# Design review: a minibinder for a Lactuca deoxynucleoside kinase domain-containing protein

Target, a deoxynucleoside kinase domain-containing protein from Lactuca (possibly one domain of it): MDENQVFPKVDVHYNGTFVPNPLVYFALEVLQLNEDANEFVFFDFIKYVEKLIDFRCKHVYFYIPEARLSERLQTLQNKCDYSEFLEVANAYRHVDVYIDHDNEPIFEWIQKEQPNNE

Starting minibinder, 93 residues: QLLFIFEAKSKDIIEVLKEAMKELKKLKKEYEENLISDEERKEKLEELKEKFVEKLVKQLKKAKYYKVDFTEEEFVNIAKQIFDFLVKKLGLN

Co-folded model of the target and the binder:
């Protein structure tokens, strides 16, 4: 952990895909952002990320550690989502973001991986 | 079961991926230049897939990724899906 961290670390996982059975995100690229996410509104944050990674960020998710399995992966698609994203980022001092380039049926896959479905 | 996030952080895993991408790009060029048939492309892809899966599974088991113990079958399934993604990304499927 970086002991001199002034703002939350945001790692963007992109140029990859979600795959099921087991549910995994495979990323060819990971980029740690150099800006404080708290200094953005949602729209500007997405534009900033799109410019850095050179991919459209139409379907974006973030990860909440220690949540229930069905709630760990959350959408990052609007201002309300962004507020929750910032709360998680500030609480944990680190948050992972995943770009879904293929618009996969992620929540259907999560439901299938619930303990009762295995 | 936890959501598993795979990142290619290990040098050994990165090298397996780089080798696979190099071989797939070579195959793509040969196919686009009409140096191989559709059947030859499919045969080569299957050979590359078997080779990639073997190499990647070996490295994934060695790395003990994300504190998750997958079965042999799960590692194989992950590796197969990663290869299929790379093939699709290059337009070779």
């Amino acid at each position: 952990m970086d002991e001199n961290q002034v703002f939350p670390k945001v790692d963007v996982h992109y140029n990859g895909t979600f795959v099921p059975n087991p549910l995994v995100y495979f990323a060819l690229e990971v980029l740690q952002l150099n800006e404080d996410a708290n200094e953005f509104v949602f729209f500007d944050f997405i534009k900033y990320v799109e410019k850095l990674i050179d991919f459209r960020c139409k379907h974006v998710y973030f990860y909440i550690p220690e949540a229930r399995l069905s709630e760990r992966l959350q959408t990052l698609q609007n201002k309300c989502d962004y507020s929750e994203f910032l709360e998680v980022a500030n609480a944990y001092r680190h948050v992972d973001v995943y770009i879904d380039h293929d618009n996969e049926p992620i929540f259907e896959w999560i439901q299938k991986e619930q303990p009762n479905n295995e | 079961q936890l959501l598993f996030i795979f990142e290619a952080k290990s040098k050994d895993i990165i090298e397996v991926l780089k080798e696979a991408m190099k071989e797939l790009k070579k195959l793509k060029k040969e196919y686009e230049e009409n140096l191989i048939s559709d059947e030859e492309r499919k045969e080569k892809l299957e050979e590359l897939k078997e080779k990639f899966v073997e190499k990647l599974v070996k490295q994934l088991k060695k790395a003990k990724y994300y504190k998750v113990d997958f079965t042999e079958e799960e590692f194989v399934n992950i590796a197969k899906q990663i290869f299929d993604f790379l093939v699709k990304k290059l337009g070779l499927n």

The site centred on target residues Asn15 to Leu28, where two strand segments flank a proline-rich loop and expose a largely hydrophobic surface. The starting binder met it with two elements. Its first strand made backbone hydrogen bonds to target Leu23 and Tyr25, while its third helix ran from target Pro22, past Val19 and Phe26, to Asn15 and Leu28.

All structures and outcomes here came from computation, and no affinity was measured. Each design was made from the incumbent, the best design up to that point, and judged against it.

## Design 1: F70I+I82S+L86E

F70I+I82S+L86E was predicted to bind far more weakly than the starting design, which remained the incumbent. Binder Phe70 had rested on target Pro22 and binder Ile82 on target Phe26, while binder Leu86 grazed target Phe26 and Leu28. The variant could not be placed reliably. Putting a hydroxyl and a charge beside that hydrophobic patch plausibly hurt, as might losing the aromatic ring.

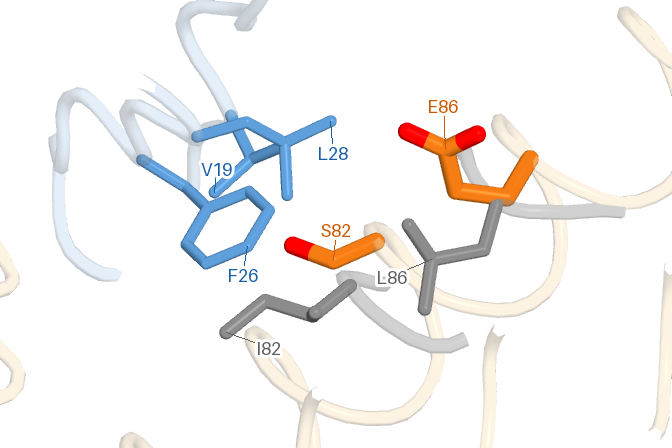
L86E and I82S laid onto the earlier pose near target Val19, Phe26 and Leu28, with old side chains gray, new ones orange and target residues blue. Dashes in these pictures mark polar contacts in a single prediction; some don't hold up in repeat predictions, and the text doesn't count them.

## Design 2: E74D+Q81I

The predicted effect of E74D+Q81I was negative, and both mutations were dropped. In the incumbent, Glu74 lay against target Pro22, and Gln81 touched target Val19 while hydrogen bonding to the Pro20 backbone. Aspartate has less reach and isoleucine cannot make that bond, but without a dependable model of the complex, the cause stayed uncertain.

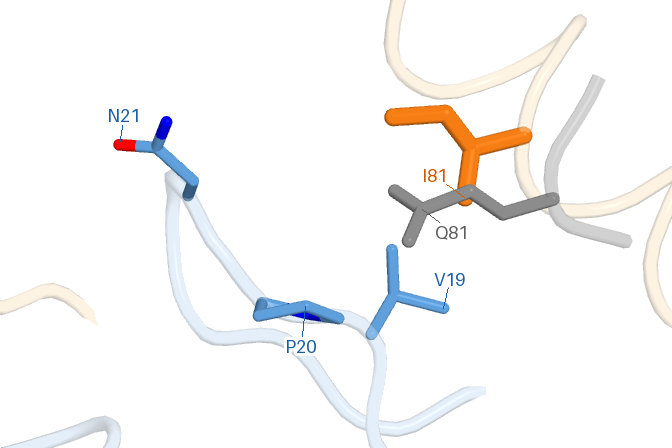
Q81I beside target Val19, Pro20 and Asn21.

## Design 3: L2D+Q81M

With L2D+Q81M, the binder was predicted to bind more weakly, so the incumbent stood. Binder Leu2 had only brushed target Leu69, and the variant's placement was again uncertain. This design and the last both made binder position 81 nonpolar, hinting that the nearby target backbone preferred a polar neighbour.

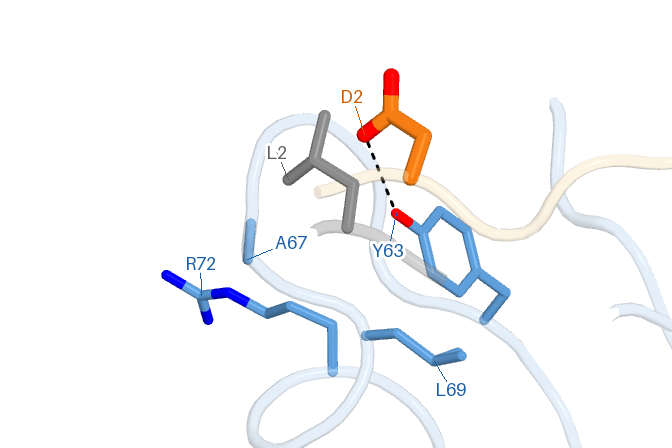
L2D with target Tyr63, Leu69 and Arg72.

## Design 4: F4Y+Q81H

F4Y+Q81H was predicted to bind more tightly and became the incumbent. Binder His81 lay against target Val19 and Pro20, giving up glutamine's hydrogen bond. Binder Tyr4 kept the backbone bond to target Leu23 but not to Tyr25, and binder Ile78 left target Val24. A flat, polar ring may suit the proline loop, although these contacts, mostly losses, did not clearly explain the gain.

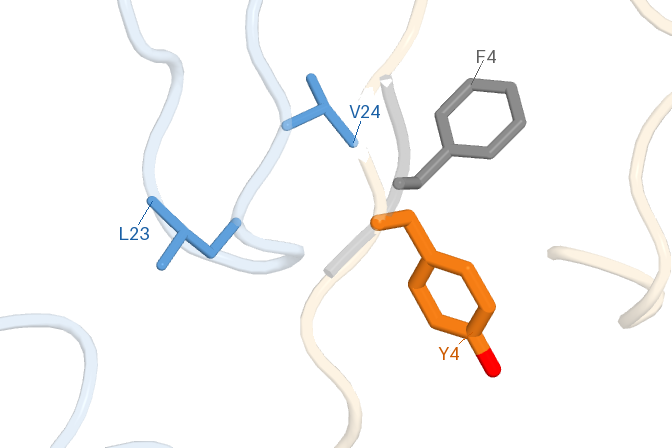
F4Y next to target Leu23 and Val24.

## Design 5: E7S+I78V

The predicted effect of E7S+I78V was neutral, and the pair was not adopted. Binder Ser7 hydrogen bonded to target His13 as glutamate had, and binder Val78 still met target Pro22. Nearby, binder Phe70 gained contact with target Val24. The smaller side chains seemed able to do the same jobs.

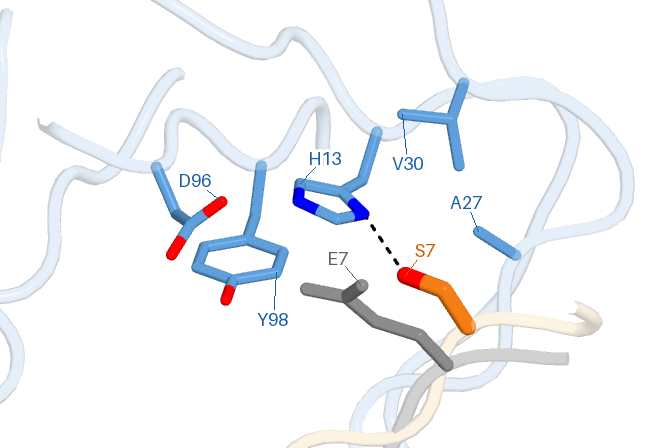
E7S among target His13, Val30, Asp96 and Tyr98.

## Design 6: Q1S+F85W+K89R

Q1S+F85W+K89R had a positive predicted effect, and all three mutations were carried forward. Binder Trp85 covered the same target residues as phenylalanine: Asn15, Gly16, Thr17, Phe26 and Leu28. Binder Arg89 kept the hydrogen bond to target Asn15 but left Leu28, and binder Ser1 stayed peripheral.

Elsewhere, binder Ala8 gained a backbone bond to target Ala27, and binder Ile13 and Ile78 reached target Phe26 and Val19, respectively. The larger indole may have filled its patch better and settled the neighbouring structure, though its contribution was not isolated.

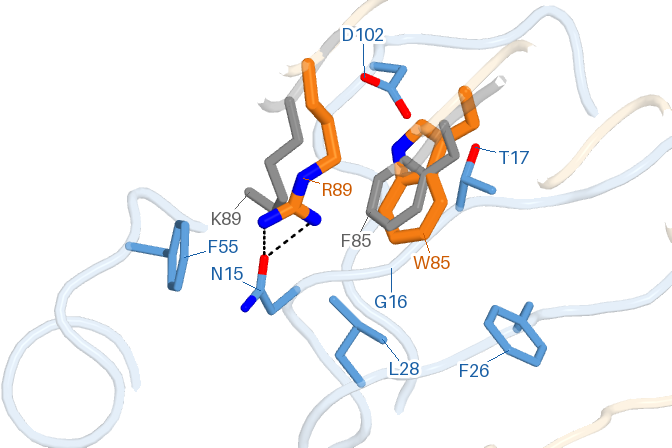
F85W and K89R with target Asn15, Gly16, Thr17, Phe26 and Leu28.

## Design 7: I5S+W85F

Weaker binding was predicted for I5S+W85F, which was set aside. Binder Ile5 had touched target Tyr25, Tyr63 and Tyr98. Serine retained only the Tyr98 packing, adding hydrogen bonds to target His13 and the Tyr25 backbone. Binder Phe85 fell short of target Asn15, and binder Tyr4 lost its backbone bond to target Leu23. The new polar contacts apparently did not repay these losses.

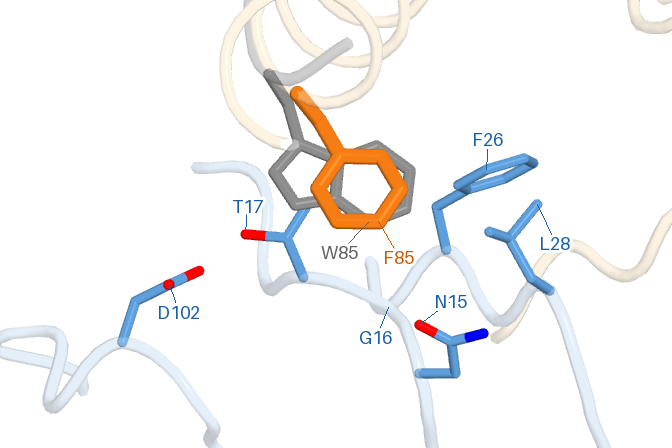
W85F against target Asn15, Thr17, Phe26 and Leu28.

## Design 8: S1Q+H81Q+W85F

S1Q+H81Q+W85F restored three starting residues, with a strongly negative predicted effect, and was rejected. The binder shifted: its Gln81 regained the bond to the target Pro20 backbone, but its Phe85 missed target Asn15 and Leu28, and its Ala8 unpaired from target Ala27. Since binder position 1 made little contact either way, the helix mutations were the likelier cause.

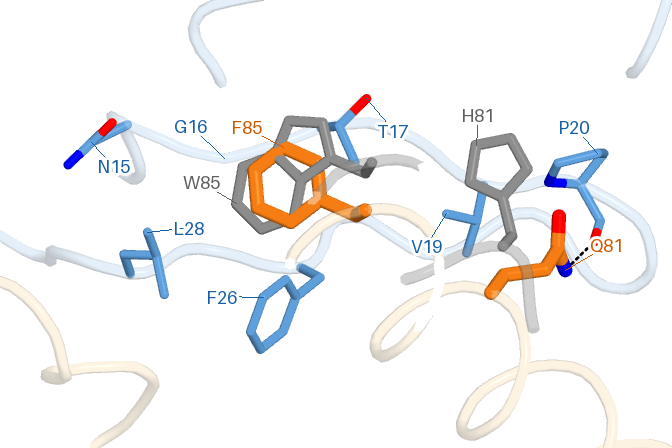
W85F and H81Q with target Asn15, Val19, Pro20, Phe26 and Leu28.

## Design 9: A8L+L17N

A8L+L17N left predicted binding about the same, so the incumbent stayed. The binder adopted a different pose, in which Leu8 met target Val24 in place of alanine's contacts with target Phe26 and Ala27. Binder Asn17 still touched target Phe26 and added a hydrogen bond to the Ala27 backbone. With the whole arrangement changed, the tie said little about either mutation in the earlier pose.

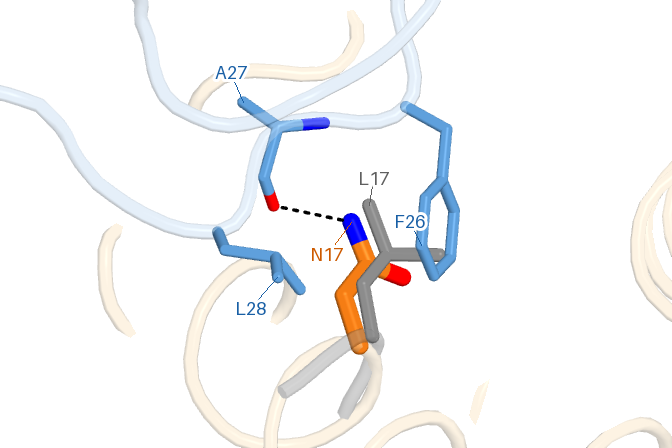
L17N near target Phe26, Ala27 and Leu28, with the old binder laid onto the new pose.

## Design 10: F6L+W85F

For F6L+W85F, the predicted effect was negative, and neither mutation was kept. Binder Leu6 added contact with target Phe26 and a backbone bond to Ala27, and binder Lys88 formed a salt bridge with target Asp102. However, binder Phe85 lost target Asn15 and Phe26, and binder His81 lost a hydrogen bond to the target Phe18 backbone. A looser helix may have outweighed the gains.

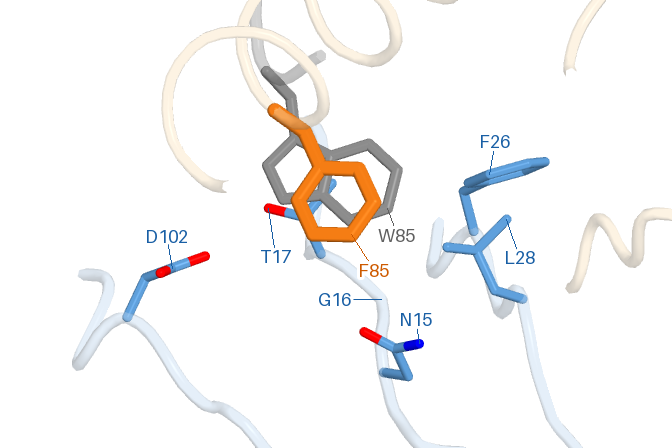
W85F beside target Asn15, Phe26, Leu28 and Asp102.

## Design 11: S1T+F6W+F70E

S1T+F6W+F70E was predicted to bind much more weakly and was discarded. Binder Thr1 gained packing with target Glu113, and binder Trp6 reached target Phe26 while keeping its backbone bond to Tyr25. Binder Glu70, though, only skimmed target Pro22, where phenylalanine had covered both Pro22 and Val24. A carboxylate is a poor partner for those nonpolar residues and was a likely cause, although tryptophan's bulk could have contributed.

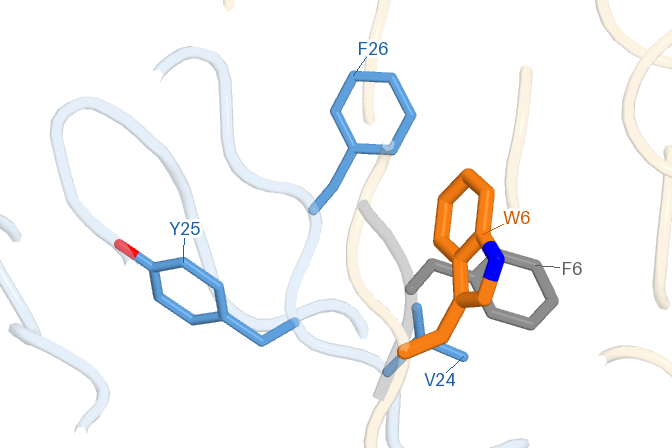
F6W alongside target Val24, Tyr25 and Phe26.

## Design 12: L17V+I78V

Tighter binding was predicted for L17V+I78V, making it the incumbent. Binder Val17 touched target Leu28 as well as Phe26, while binder Val78 held target Val19 and Pro22 but released Val24. Binder Ala8 also reached target Leu28, and binder Trp85 gained a hydrogen bond to target Asp102.

Shorter side chains may have let the binder sit closer. I78V had been part of a neutral pair in Design 5, which pointed tentatively to L17V or to the combination.

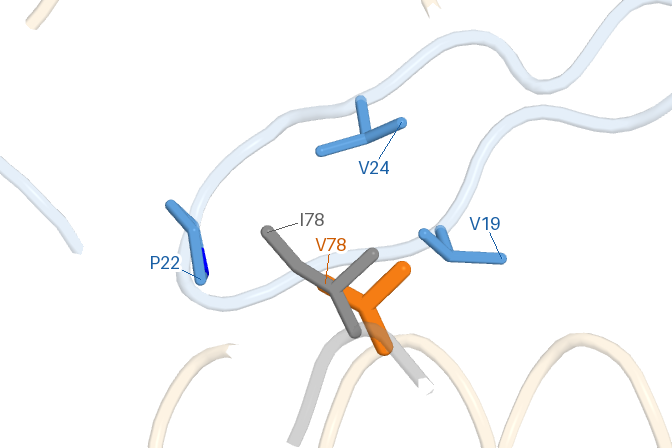
I78V with target Val19, Pro22 and Val24.

## Design 13: L2D+F70V+W85Q

The predicted effect of L2D+F70V+W85Q was strongly negative, leaving the incumbent in place. Binder Val70 made no stable contact, and binder Gln85 exchanged tryptophan's entire patch for a hydrogen bond to target Glu104. Binder Asp2 met target Leu69 instead of Arg72. A new salt bridge from binder Arg89 to target Asp102 seemed unable to compensate for the loss of aromatic packing at both ends of the helix.

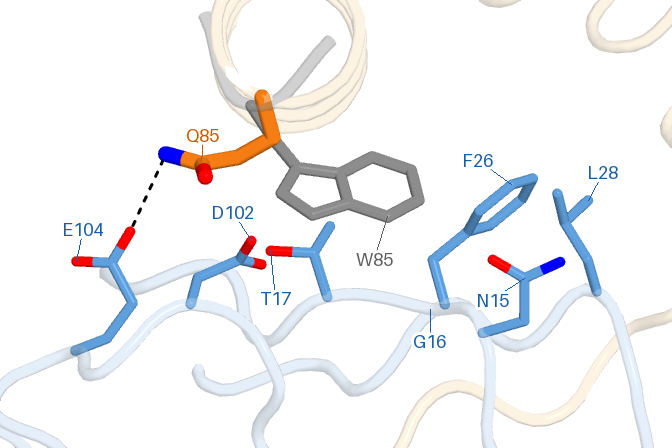
W85Q among target Asn15, Phe26, Leu28, Asp102 and Glu104.

## Design 14: L3A+F6L+E7L

L3A+F6L+E7L was predicted to bind more weakly and went no further. Binder Leu3 had nestled among target Phe18, Leu23, Val24, Tyr63 and Tyr98, a pocket that alanine hardly reached. Binder Leu6 now faced target His13 and Val30, and binder Leu7 faced target Val24 and Phe26. Binder positions 4 and 6 both lost their backbone bonds, suggesting that the strand had slipped out of alignment.

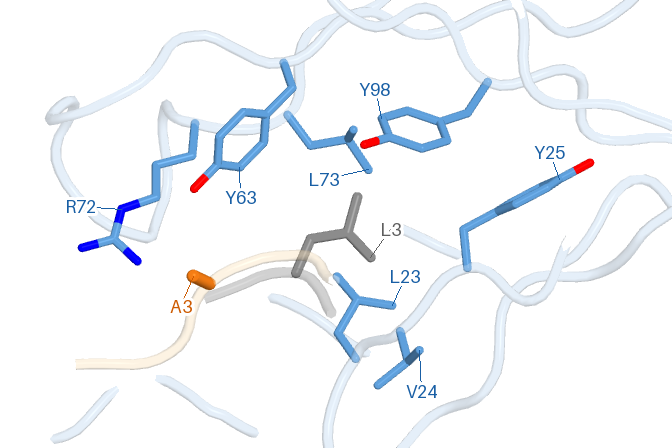
L3A with target Leu23, Val24, Tyr63 and Tyr98.

## Design 15: Y4V+I5L+F70V

Y4V+I5L+F70V had a large negative predicted effect and was not retained. Binder Val4 lost the backbone bonds to target Leu23 and Tyr25, and neither it nor binder Val70 covered target Pro22. Binder Leu5 spread onto target Val24 and Tyr63, while binder Leu3 lost much of its pocket. Removing both rings from around the proline may have unseated the strand.

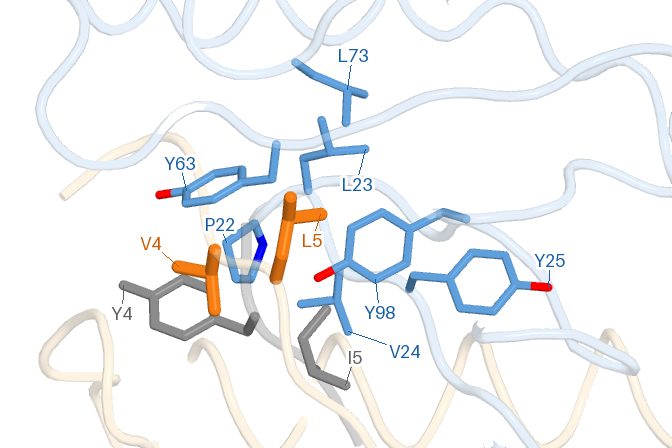
I5L and Y4V near target Pro22, Leu23, Tyr25, Tyr63 and Tyr98.

## Design 16: I5T+E7S

Predicted binding was essentially unchanged by I5T+E7S, and the incumbent was kept. Binder Thr5 hydrogen bonded to target Tyr98, which isoleucine had leaned on, and also touched target His13. Binder Ser7 only grazed target Val30, while binder Ser1 gained a hydrogen bond to target Glu113. These two strand positions appeared to tolerate small polar residues in this combination.

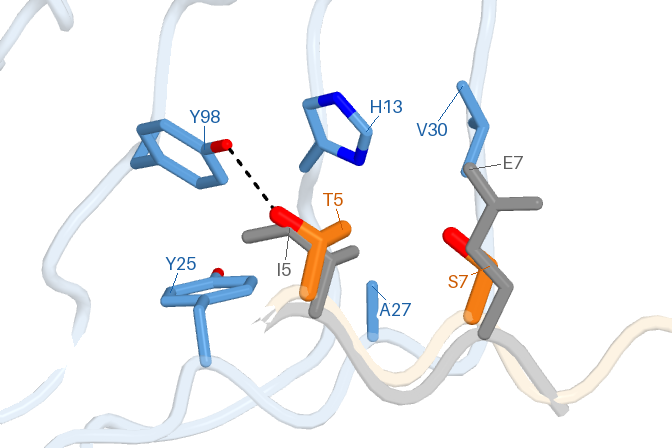
I5T and E7S beside target His13, Val30 and Tyr98.

## Design 17: E7K+F70W+R89K

E7K+F70W+R89K gave a negative predicted effect and was dropped. Binder Lys7 lost contact with target Val30, and binder Leu3 lost target Phe18. Yet binder Trp70 still covered target Pro22 and Val24, and binder Lys89 still bonded to target Asn15. These modest contact changes did not single out a cause.

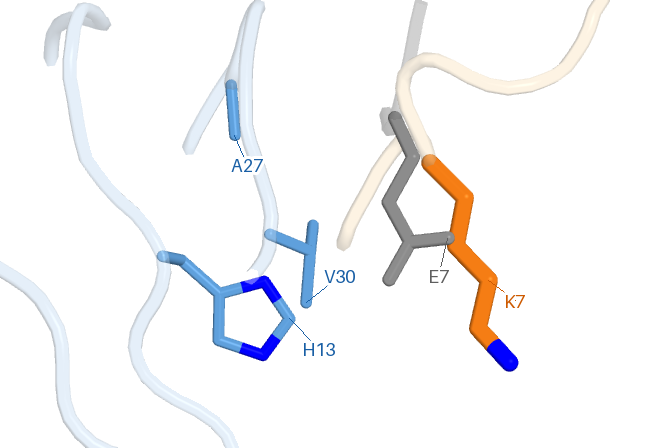
E7K with target His13, Ala27 and Val30.

## Design 18: Y4S+V78I+I82W

Carrying Y4S+V78I+I82W, the binder was predicted to bind far more weakly, and the incumbent held. The pose changed, with binder Trp82 spanning target Val19, Pro22, Val24 and Phe26, where isoleucine had met only Phe26. Binder Ser4 lost the strand pairing, and binder Ile78 lost target Val19. Extra bulk in mid-helix may have pried the binder out of position, despite the tryptophan's broad contacts.

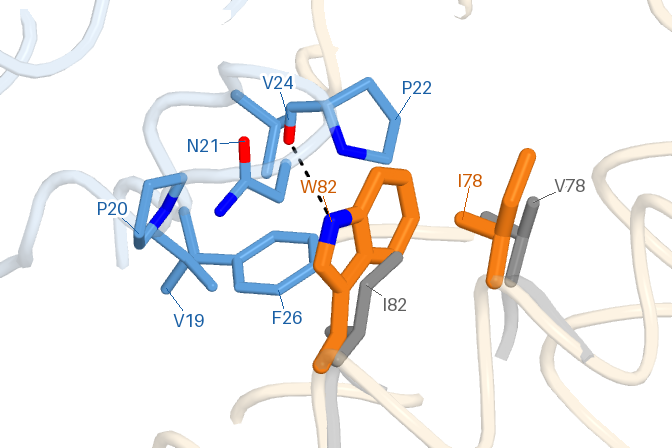
I82W and V78I near target Val19, Pro22, Val24 and Phe26, with the old binder laid onto the new pose.

## Design 19: E7S+I82V+W85F

The prediction for E7S+I82V+W85F was weaker binding, so it was passed over. Binder Ser7 bonded to target His13, and binder Val82 stayed on target Phe26. Binder Phe85 kept only target Gly16 and Thr17, and lacked the ring NH to bond with target Asp102. As E7S had appeared in two neutral designs, the helix mutations, especially W85F, were the more probable cause.

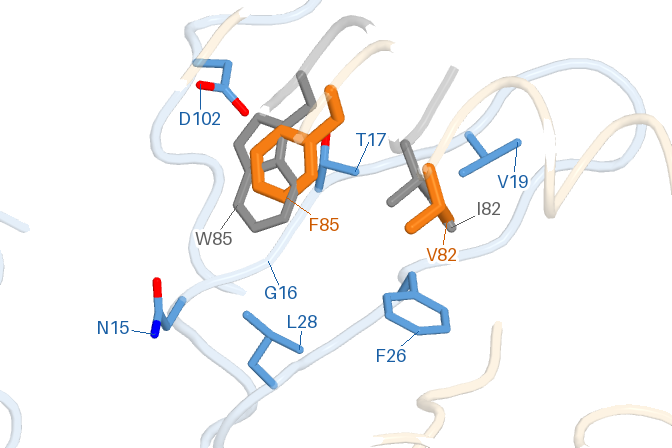
W85F and I82V with target Gly16, Thr17, Phe26 and Asp102.

## The final design

Design 12 was the best overall. It carried Q1S+F4Y+L17V+I78V+Q81H+F85W+K89R and was predicted to bind far more tightly than the start, with a confidently modelled interface.

Final sequence: SLLYIFEAKSKDIIEVVKEAMKELKKLKKEYEENLISDEERKEKLEELKEKFVEKLVKQLKKAKYYKVDFTEEEFVNVAKHIFDWLVKRLGLN

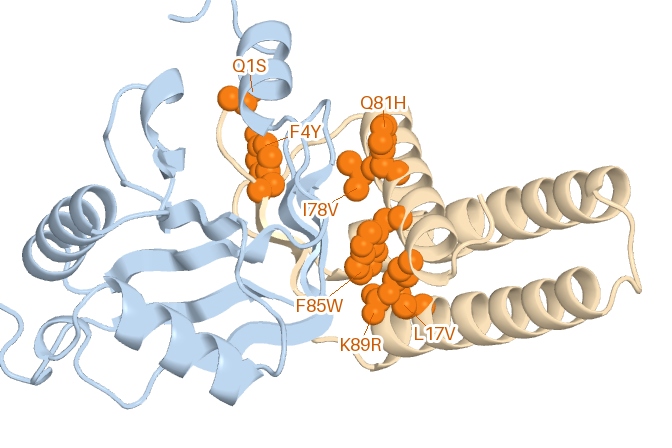
The final complex, with the target pale blue, the binder pale orange and side chains that differ from the start as orange spheres.

## What this target wants from a binder

Because mutations always came in groups, preferences at single positions were inferred. Along the binder strand, the predictions favored backbone pairing of Tyr4, Phe6 and Ala8 with target Leu23, Tyr25 and Ala27, aromatic side chains at 4 and 6, and a leucine at 3 to fill the pocket by target Phe18 and Tyr98. Binder positions 5 and 7 were more forgiving, accepting threonine and serine.

Along the helix, the predictions favored tryptophan at binder position 85, covering target Asn15 to Thr17, Phe26 and Leu28; every design that replaced it fared worse. They also favored binder Phe70 over target Pro22 and Val24, binder His81 beside target Val19 and Pro20, and a hydrogen bond donor such as binder Arg89 for target Asn15. Compact hydrophobic residues suited binder positions 17, 78 and 82.

The predictions argued against nonaromatic residues at binder positions 70 and 85, small ones at 3 and 4, purely nonpolar ones at 81, and serine or tryptophan at 82. New hydrogen bonds and salt bridges did not rescue designs that gave up the tryptophan's packing.